Scientist: The target is GTP pyrophosphokinase from Clostridiaceae: MEKEFFFSLPFFERALTLATIKHAGQVDKGGRPYIMHVIRVMQGVEDDDEKIIALLHDLIEDTDFTLDDLKEYEFLDEIIDGVSLLTRDPEAGYMKYIENLSNNKKARNVKLSDLKDNQDHTRLKNPMTEEGQIRLEKYRAAEAYIRKIIKKEEKDKDKIGGKNE

The starting minibinder is: SEALERAAEKVEKLAETLFELVPADVLTDEILDALEDVIVTEQARRRLGDGGGDRRRRRRLRRVFRRRRRRYRRRRRR

Folding the sequences together gives this model.
């Protein structure tokens, strides 16, 4: 595929096109096209950069695409950083991965949308299996952690604004 | 309006890009419906201001995508 053709596309369109191509033929646990999960995650966030990160968020984890490839496609550093934080190292602990991404506002918002989509799918496909319940508990714990960090930052901003004035 | 014509041009170009680059067996009706909705919604939001395009303007953008989709399907007729 020629990268030069992509350079004529604005970043959202570039990300959508890349994601559609790279996830081609991939299916989720329910046998649905994987790109549909990616689209729903993107639709669950409002910020333009978050939408771009969401479209790209599984490329490195689930395809042969690398962080260097994202740089060669000329995505901005903050997009690449968000995708990197959302790419799990299989040898690292899941909650450490959640803790690390929670310090990035855009990455954690994308992760909340990803967790919501994963919970909806698990409930619909495997609500009563032990594996399904373990996955749901993991997703709920991750979501709770991220929301706690957001609430803490909101309280800290109120204290800083009141005291630093 | 110029904003609507620019949005329509972007929808048309992106549809052409997808149909050229994405393997045909990936572009099922389910995926095409989703791509249509995404592309129309995002082009309307980004280019038509706070209204995101009223229903009439979004319908115009949808017709542009659907015209390219029909053209694509005819070229692939069995």

Colleague: All structures and binding changes here are a model's predictions, not measurements.

Scientist: The first mutant has binder mutations Ile31→Phe and Arg45→Gln. In helix 2, Ile31 touches target Pro33 and Arg45 forms a salt bridge with target Asp48. What happens?

Colleague: Predicted binding is weaker. The ring lies against target Thr20, Ile35 and Met36, while glutamine loses the bridge. Either mutation could be responsible.

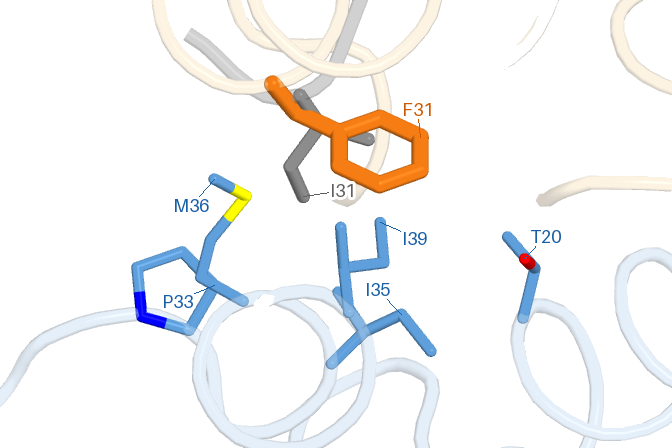
Ile31→Phe, old side chain gray and new orange, with target Thr20, Pro33, Ile35 and Met36 in blue. Here and below, any dashes link polar atoms that lie close in one sampled model; the description keeps to bonds found in a majority of the models.

Scientist: What about Leu35→Arg, where leucine rests on target Leu16?

Colleague: It scores far below the parent. The model cannot place the mutant reliably; burying a charge against a hydrophobic surface is probably costly.

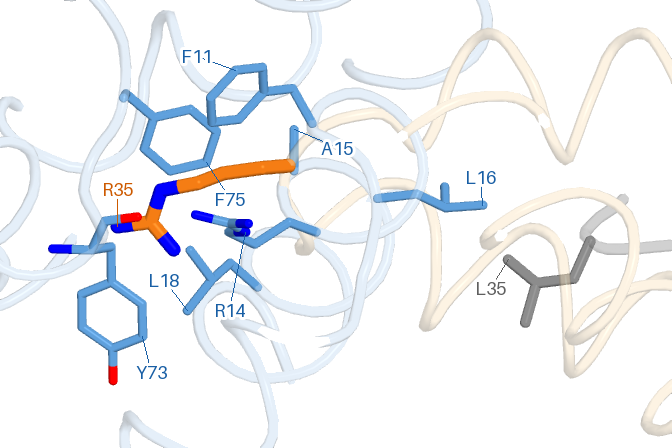
Leu35→Arg overlaid on the parent's pose, with target Arg14, Ala15 and Leu16.

Scientist: And Thr17→Val with Leu21→Val, in helix 1? Threonine touches target Leu9, and leucine touches target Phe5 and Phe6.

Colleague: The pair is computed to be favorable and becomes the parent. The valines keep target Leu9 and Phe5 respectively, and binder Leu14 also reaches Leu9. Compact nonpolar side chains may suit this greasy patch.

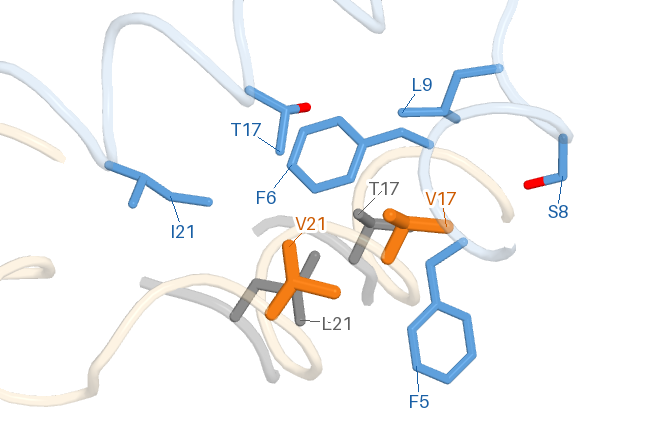
Thr17→Val and Leu21→Val, with target Phe5, Phe6 and Leu9.

Scientist: Next come Lys10→Met and Val22→Ala. Lysine has no stable partner, and the loop valine contacts target Ile21.

Colleague: Predicted binding is stronger, so both carry forward. Methionine settles against target Pro10 and Glu13, while alanine only grazes Ile21. The added packing may explain the gain, though neither mutation is tested alone.

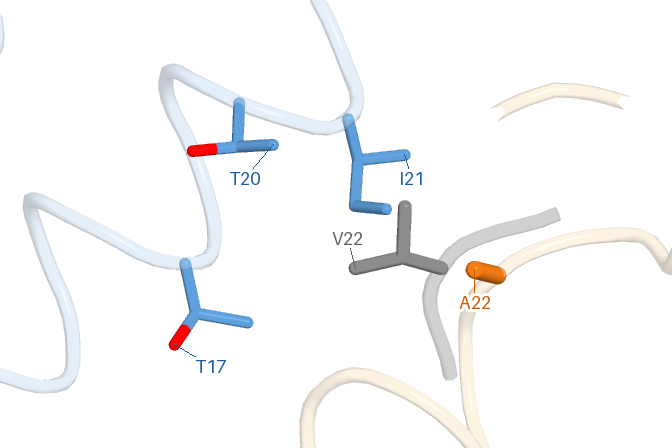
Val22→Ala, with target Thr17, Thr20 and Ile21.

Scientist: How does Leu27→Lys fare? That loop leucine just brushes target Thr20.

Colleague: The mutant is much less likely to bind, by the model. Lysine meets target Pro33 and the binder shifts, rearranging its helix 1 contacts. Perhaps leucine holds the loop in shape.

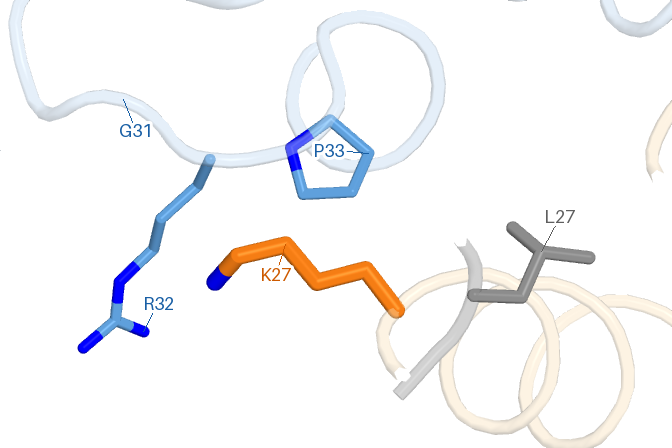
Leu27→Lys, with the parent overlaid on the new pose, beside target Gly31, Arg32 and Pro33.

Scientist: What of Leu35→Tyr with Arg45→Gln? Leucine now contacts target Leu16 and Thr20, and arginine pairs with target Asp48.

Colleague: The predicted effect is strongly negative. Tyrosine hydrogen-bonds to target Thr20 and touches target Ile35 and Ile39, but the Leu16 contact and the bridge disappear. Both losses may matter.

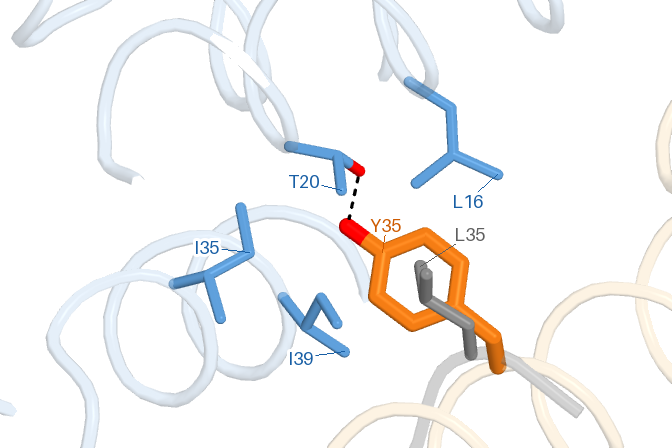
Leu35→Tyr, with target Leu16, Thr20, Ile35 and Ile39.

Scientist: Take Val38→Leu with Arg47→Tyr. Valine sits against target Ile39, and arginine bridges to target Glu13.

Colleague: This scores well below the parent. Leucine adds target Leu16 and Met42, but tyrosine finds no partner, and binder Glu42 loses its bridge to target Lys51. Lost charge pairs may outweigh the extra packing.

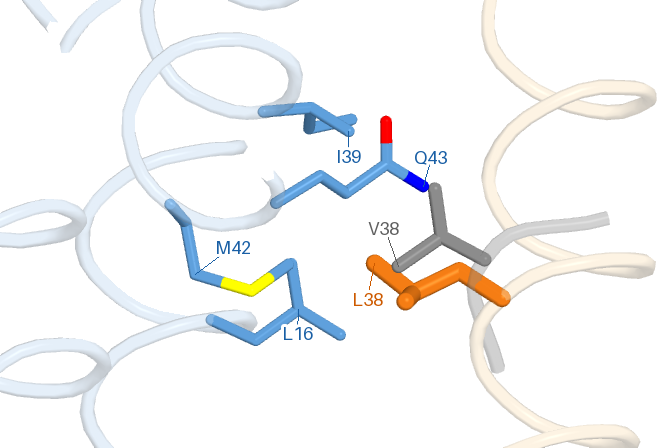
Val38→Leu, with target Leu16, Ile39 and Met42.

Scientist: And Ala22→Ile with Glu42→Gly? Alanine skims target Ile21; glutamate lies on target Phe12 and pairs with target Lys51.

Colleague: Predicted binding is much weaker. Isoleucine contacts target Thr20 and Ile21, while glycine touches nothing. I suspect the glycine, which removes a bridge and tends to destabilize helices.

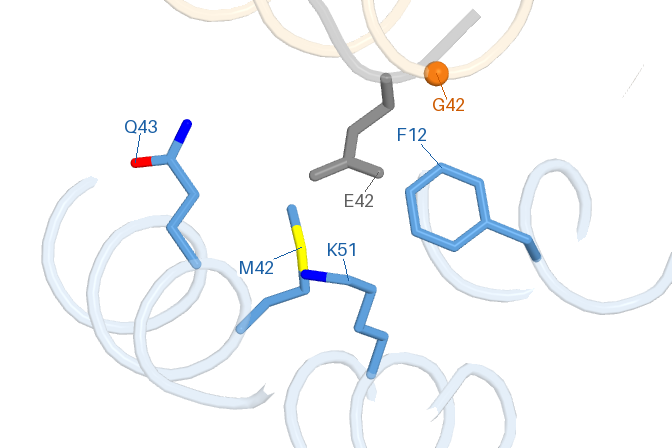
Glu42→Gly, with target Phe12 and Lys51.

Scientist: What does Leu14→Phe do? The leucine leans on target Glu13.

Colleague: Its predicted effect is positive, making this the new parent. Phenylalanine keeps that contact and reaches target Leu16, while binder Val38 gains target Phe12, Leu16 and Met42. The larger side chain seems to improve the fit around Leu16.

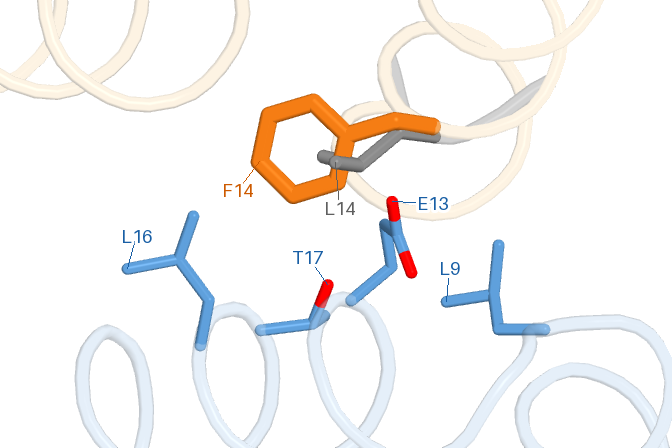
Leu14→Phe, with target Leu9, Glu13, Leu16 and Thr17.

Scientist: Consider Glu20→Arg with Glu30→Leu. The first glutamate touches target Phe5; the second bridges to target Arg32 and contacts target Pro33 and Met36.

Colleague: Predicted binding is about unchanged, so the parent stays. Both replacements keep the packing, though the bridge goes. Surface coverage may matter more than charge here.

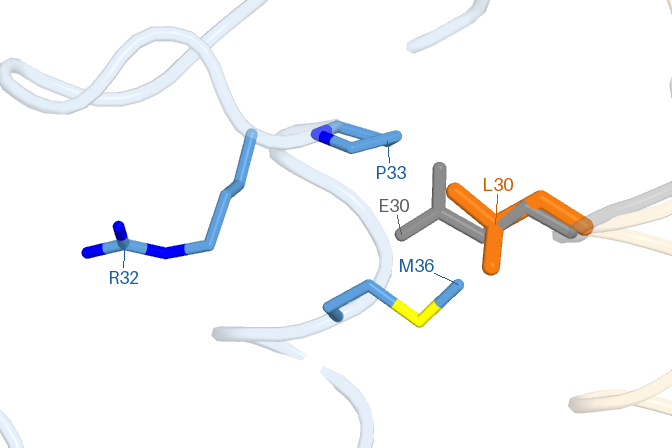
Glu30→Leu, with target Arg32, Pro33 and Met36.

Scientist: What about the binder's Ile39→Lys, where isoleucine rests against target Glu13?

Colleague: It is computed to be unfavorable. Lysine forms a salt bridge with Glu13, but binder Val38 loses target Leu16. The new pair may not repay the cost of stripping water from lysine.

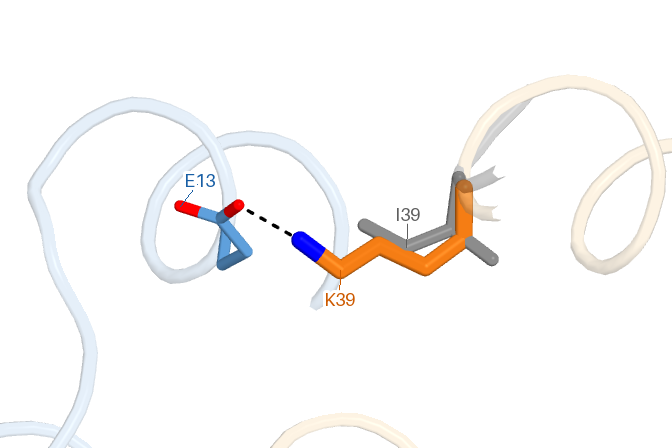
Ile39→Lys, with target Glu13.

Scientist: Now Ile31→Tyr with Arg45→Tyr. Isoleucine contacts target Pro33 and Ile35; arginine pairs with target Asp48, close to the target's like-charged Lys51.

Colleague: The mutant scores far below the parent. Binder Tyr31 keeps both contacts and adds target Thr20, but Tyr45 has no lasting partner. Extra bulk at 31 or the missing bridge could explain it.

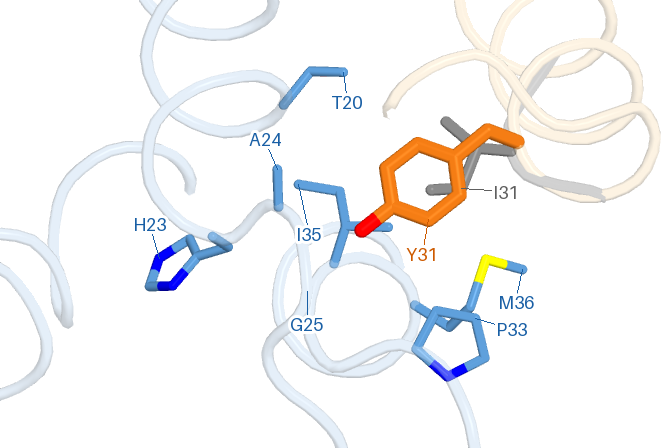
Ile31→Tyr, with target Thr20, Pro33 and Ile35.

Scientist: Starting from those same contacts, what about Ile31→Tyr with Arg45→Asn?

Colleague: Again, predicted binding is much weaker. Tyrosine hydrogen-bonds to target Thr20 and meets target Ile35, Met36 and Ile39, while asparagine engages nothing. Every mutant lacking binder Arg45 scores lower, suggesting its bridge matters, but each carries a second mutation.

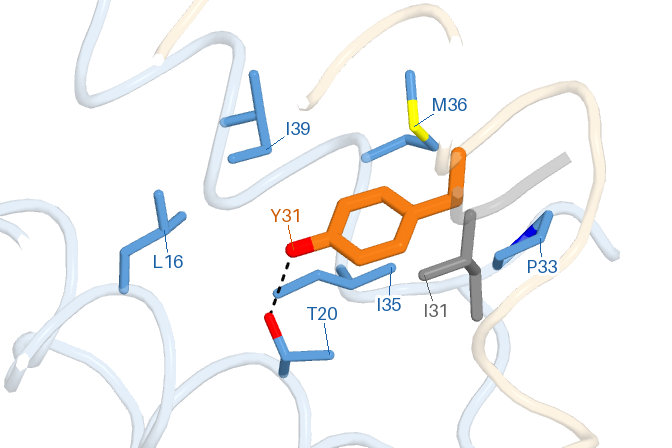
Ile31→Tyr, with target Thr20, Ile35, Met36 and Ile39.

Scientist: And Val17→Asn with Val21→Lys? The first valine touches target Phe5 and Leu9, the second target Phe5, Phe6 and Ile21.

Colleague: The predicted effect is negative. Asparagine keeps its neighbors, but lysine retains only target Phe5. Polar groups probably suit this hydrophobic patch poorly.

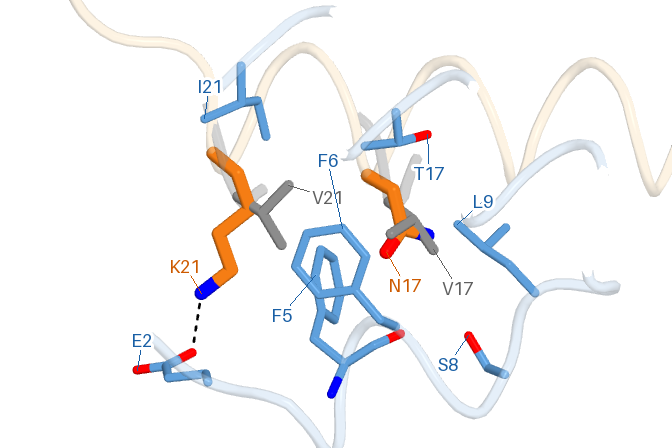
Val17→Asn and Val21→Lys, with target Phe5, Phe6, Leu9 and Ile21.

Scientist: How about Ile31→Asp alone, at the contact with target Pro33 and Ile35?

Colleague: By the model, it is less likely to bind. Aspartate hardly reaches Pro33, and binder Glu30, Ala34 and Val38 each lose a contact. A short, charged side chain apparently cannot replace isoleucine's packing.

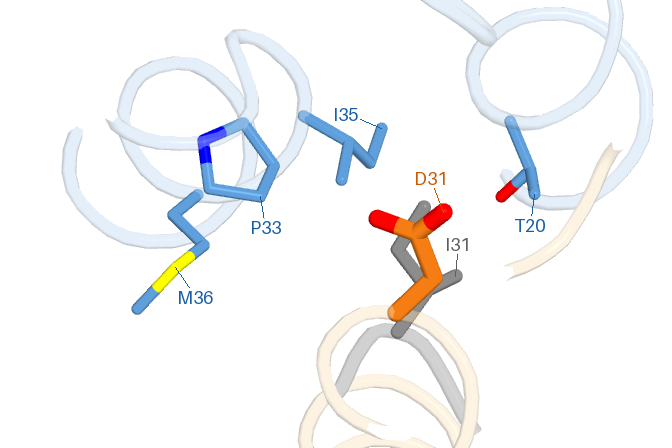
Ile31→Asp, with target Thr20, Pro33, Ile35 and Met36.

Scientist: What of Ala22→Val with Asp54→Ser? Alanine grazes target Ile21, and the loop aspartate has no regular target partner.

Colleague: It scores about level with the parent, which stays. Valine contacts Ile21 more fully, serine remains unengaged, and binder Glu42 loses its bridge to target Lys51. That bridge may be dispensable, and the earlier gain more likely comes from binder Met10 than Ala22.

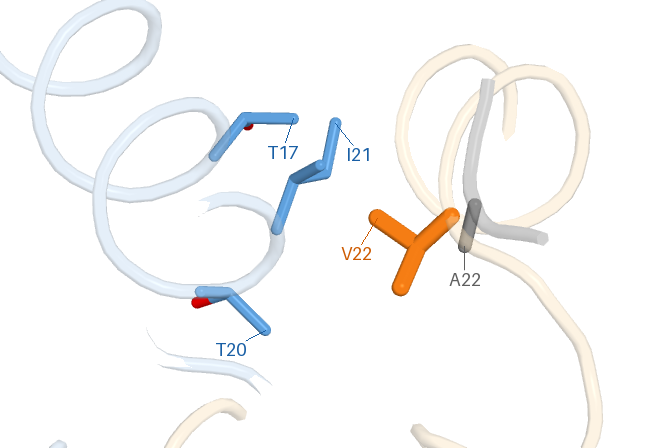
Ala22→Val, with target Thr17, Thr20 and Ile21.

Scientist: And Val21→Leu with Ile39→Leu? Valine touches target Phe5, Phe6 and Ile21, and isoleucine touches target Glu13.

Colleague: The pair is computed to be unfavorable. Binder Leu21 keeps those partners, but binder Leu39 scarcely meets Glu13, and binder Val38 loses target Leu16. That loss also accompanies Ile39→Lys, so isoleucine's shape may support its neighbor's packing.

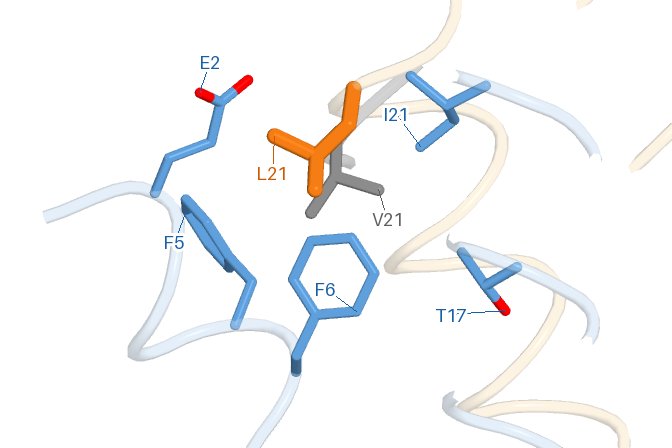
Val21→Leu, with target Phe5, Phe6 and Ile21.

Scientist: Which design is best overall?

Colleague: The one carrying Lys10→Met, Leu14→Phe, Thr17→Val, Leu21→Val and Val22→Ala. Its interface is confidently modelled, and its predicted binding is far stronger than the starting design's: SEALERAAEMVEKFAEVLFEVAPADVLTDEILDALEDVIVTEQARRRLGDGGGDRRRRRRLRRVFRRRRRRYRRRRRR

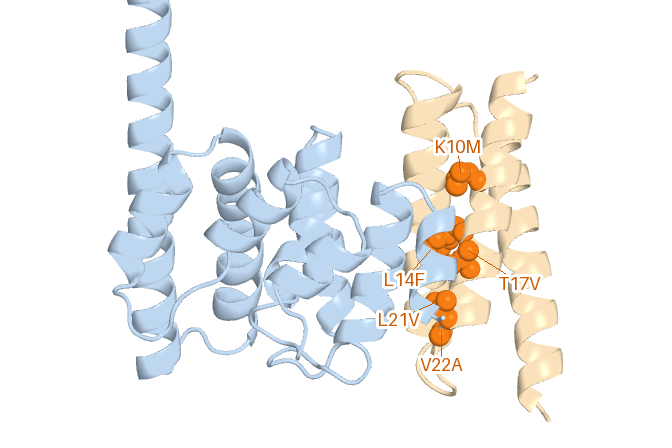
The final complex, target pale blue and binder pale orange, with side chains that differ from the start as orange spheres.

Scientist: So what does this target want from a binder?

Colleague: The predictions favor a nonpolar face on binder helix 1: methionine at 10 against target Pro10, phenylalanine at 14 reaching target Leu16, and valines at 17 and 21 over target Phe5, Phe6 and Leu9. In the binder's loop, they accept alanine or valine at 22 and prefer leucine to lysine at 27.

On helix 2, they favor aliphatic side chains: isoleucine at 31 against target Pro33 and Ile35, leucine at 35 and valine at 38 around target Leu16, and isoleucine at 39. They also appear to favor keeping binder Glu42 by target Phe12 and Lys51, and binder Arg45 by target Asp48, though that evidence comes from double mutants.

They disfavor charges at binder positions 27, 31, 35 and 39 and, less certainly, aromatic rings at 31 or 35 and glycine at 42. An extra hydrogen bond or salt bridge brings no predicted gain here when it comes at the expense of existing contacts.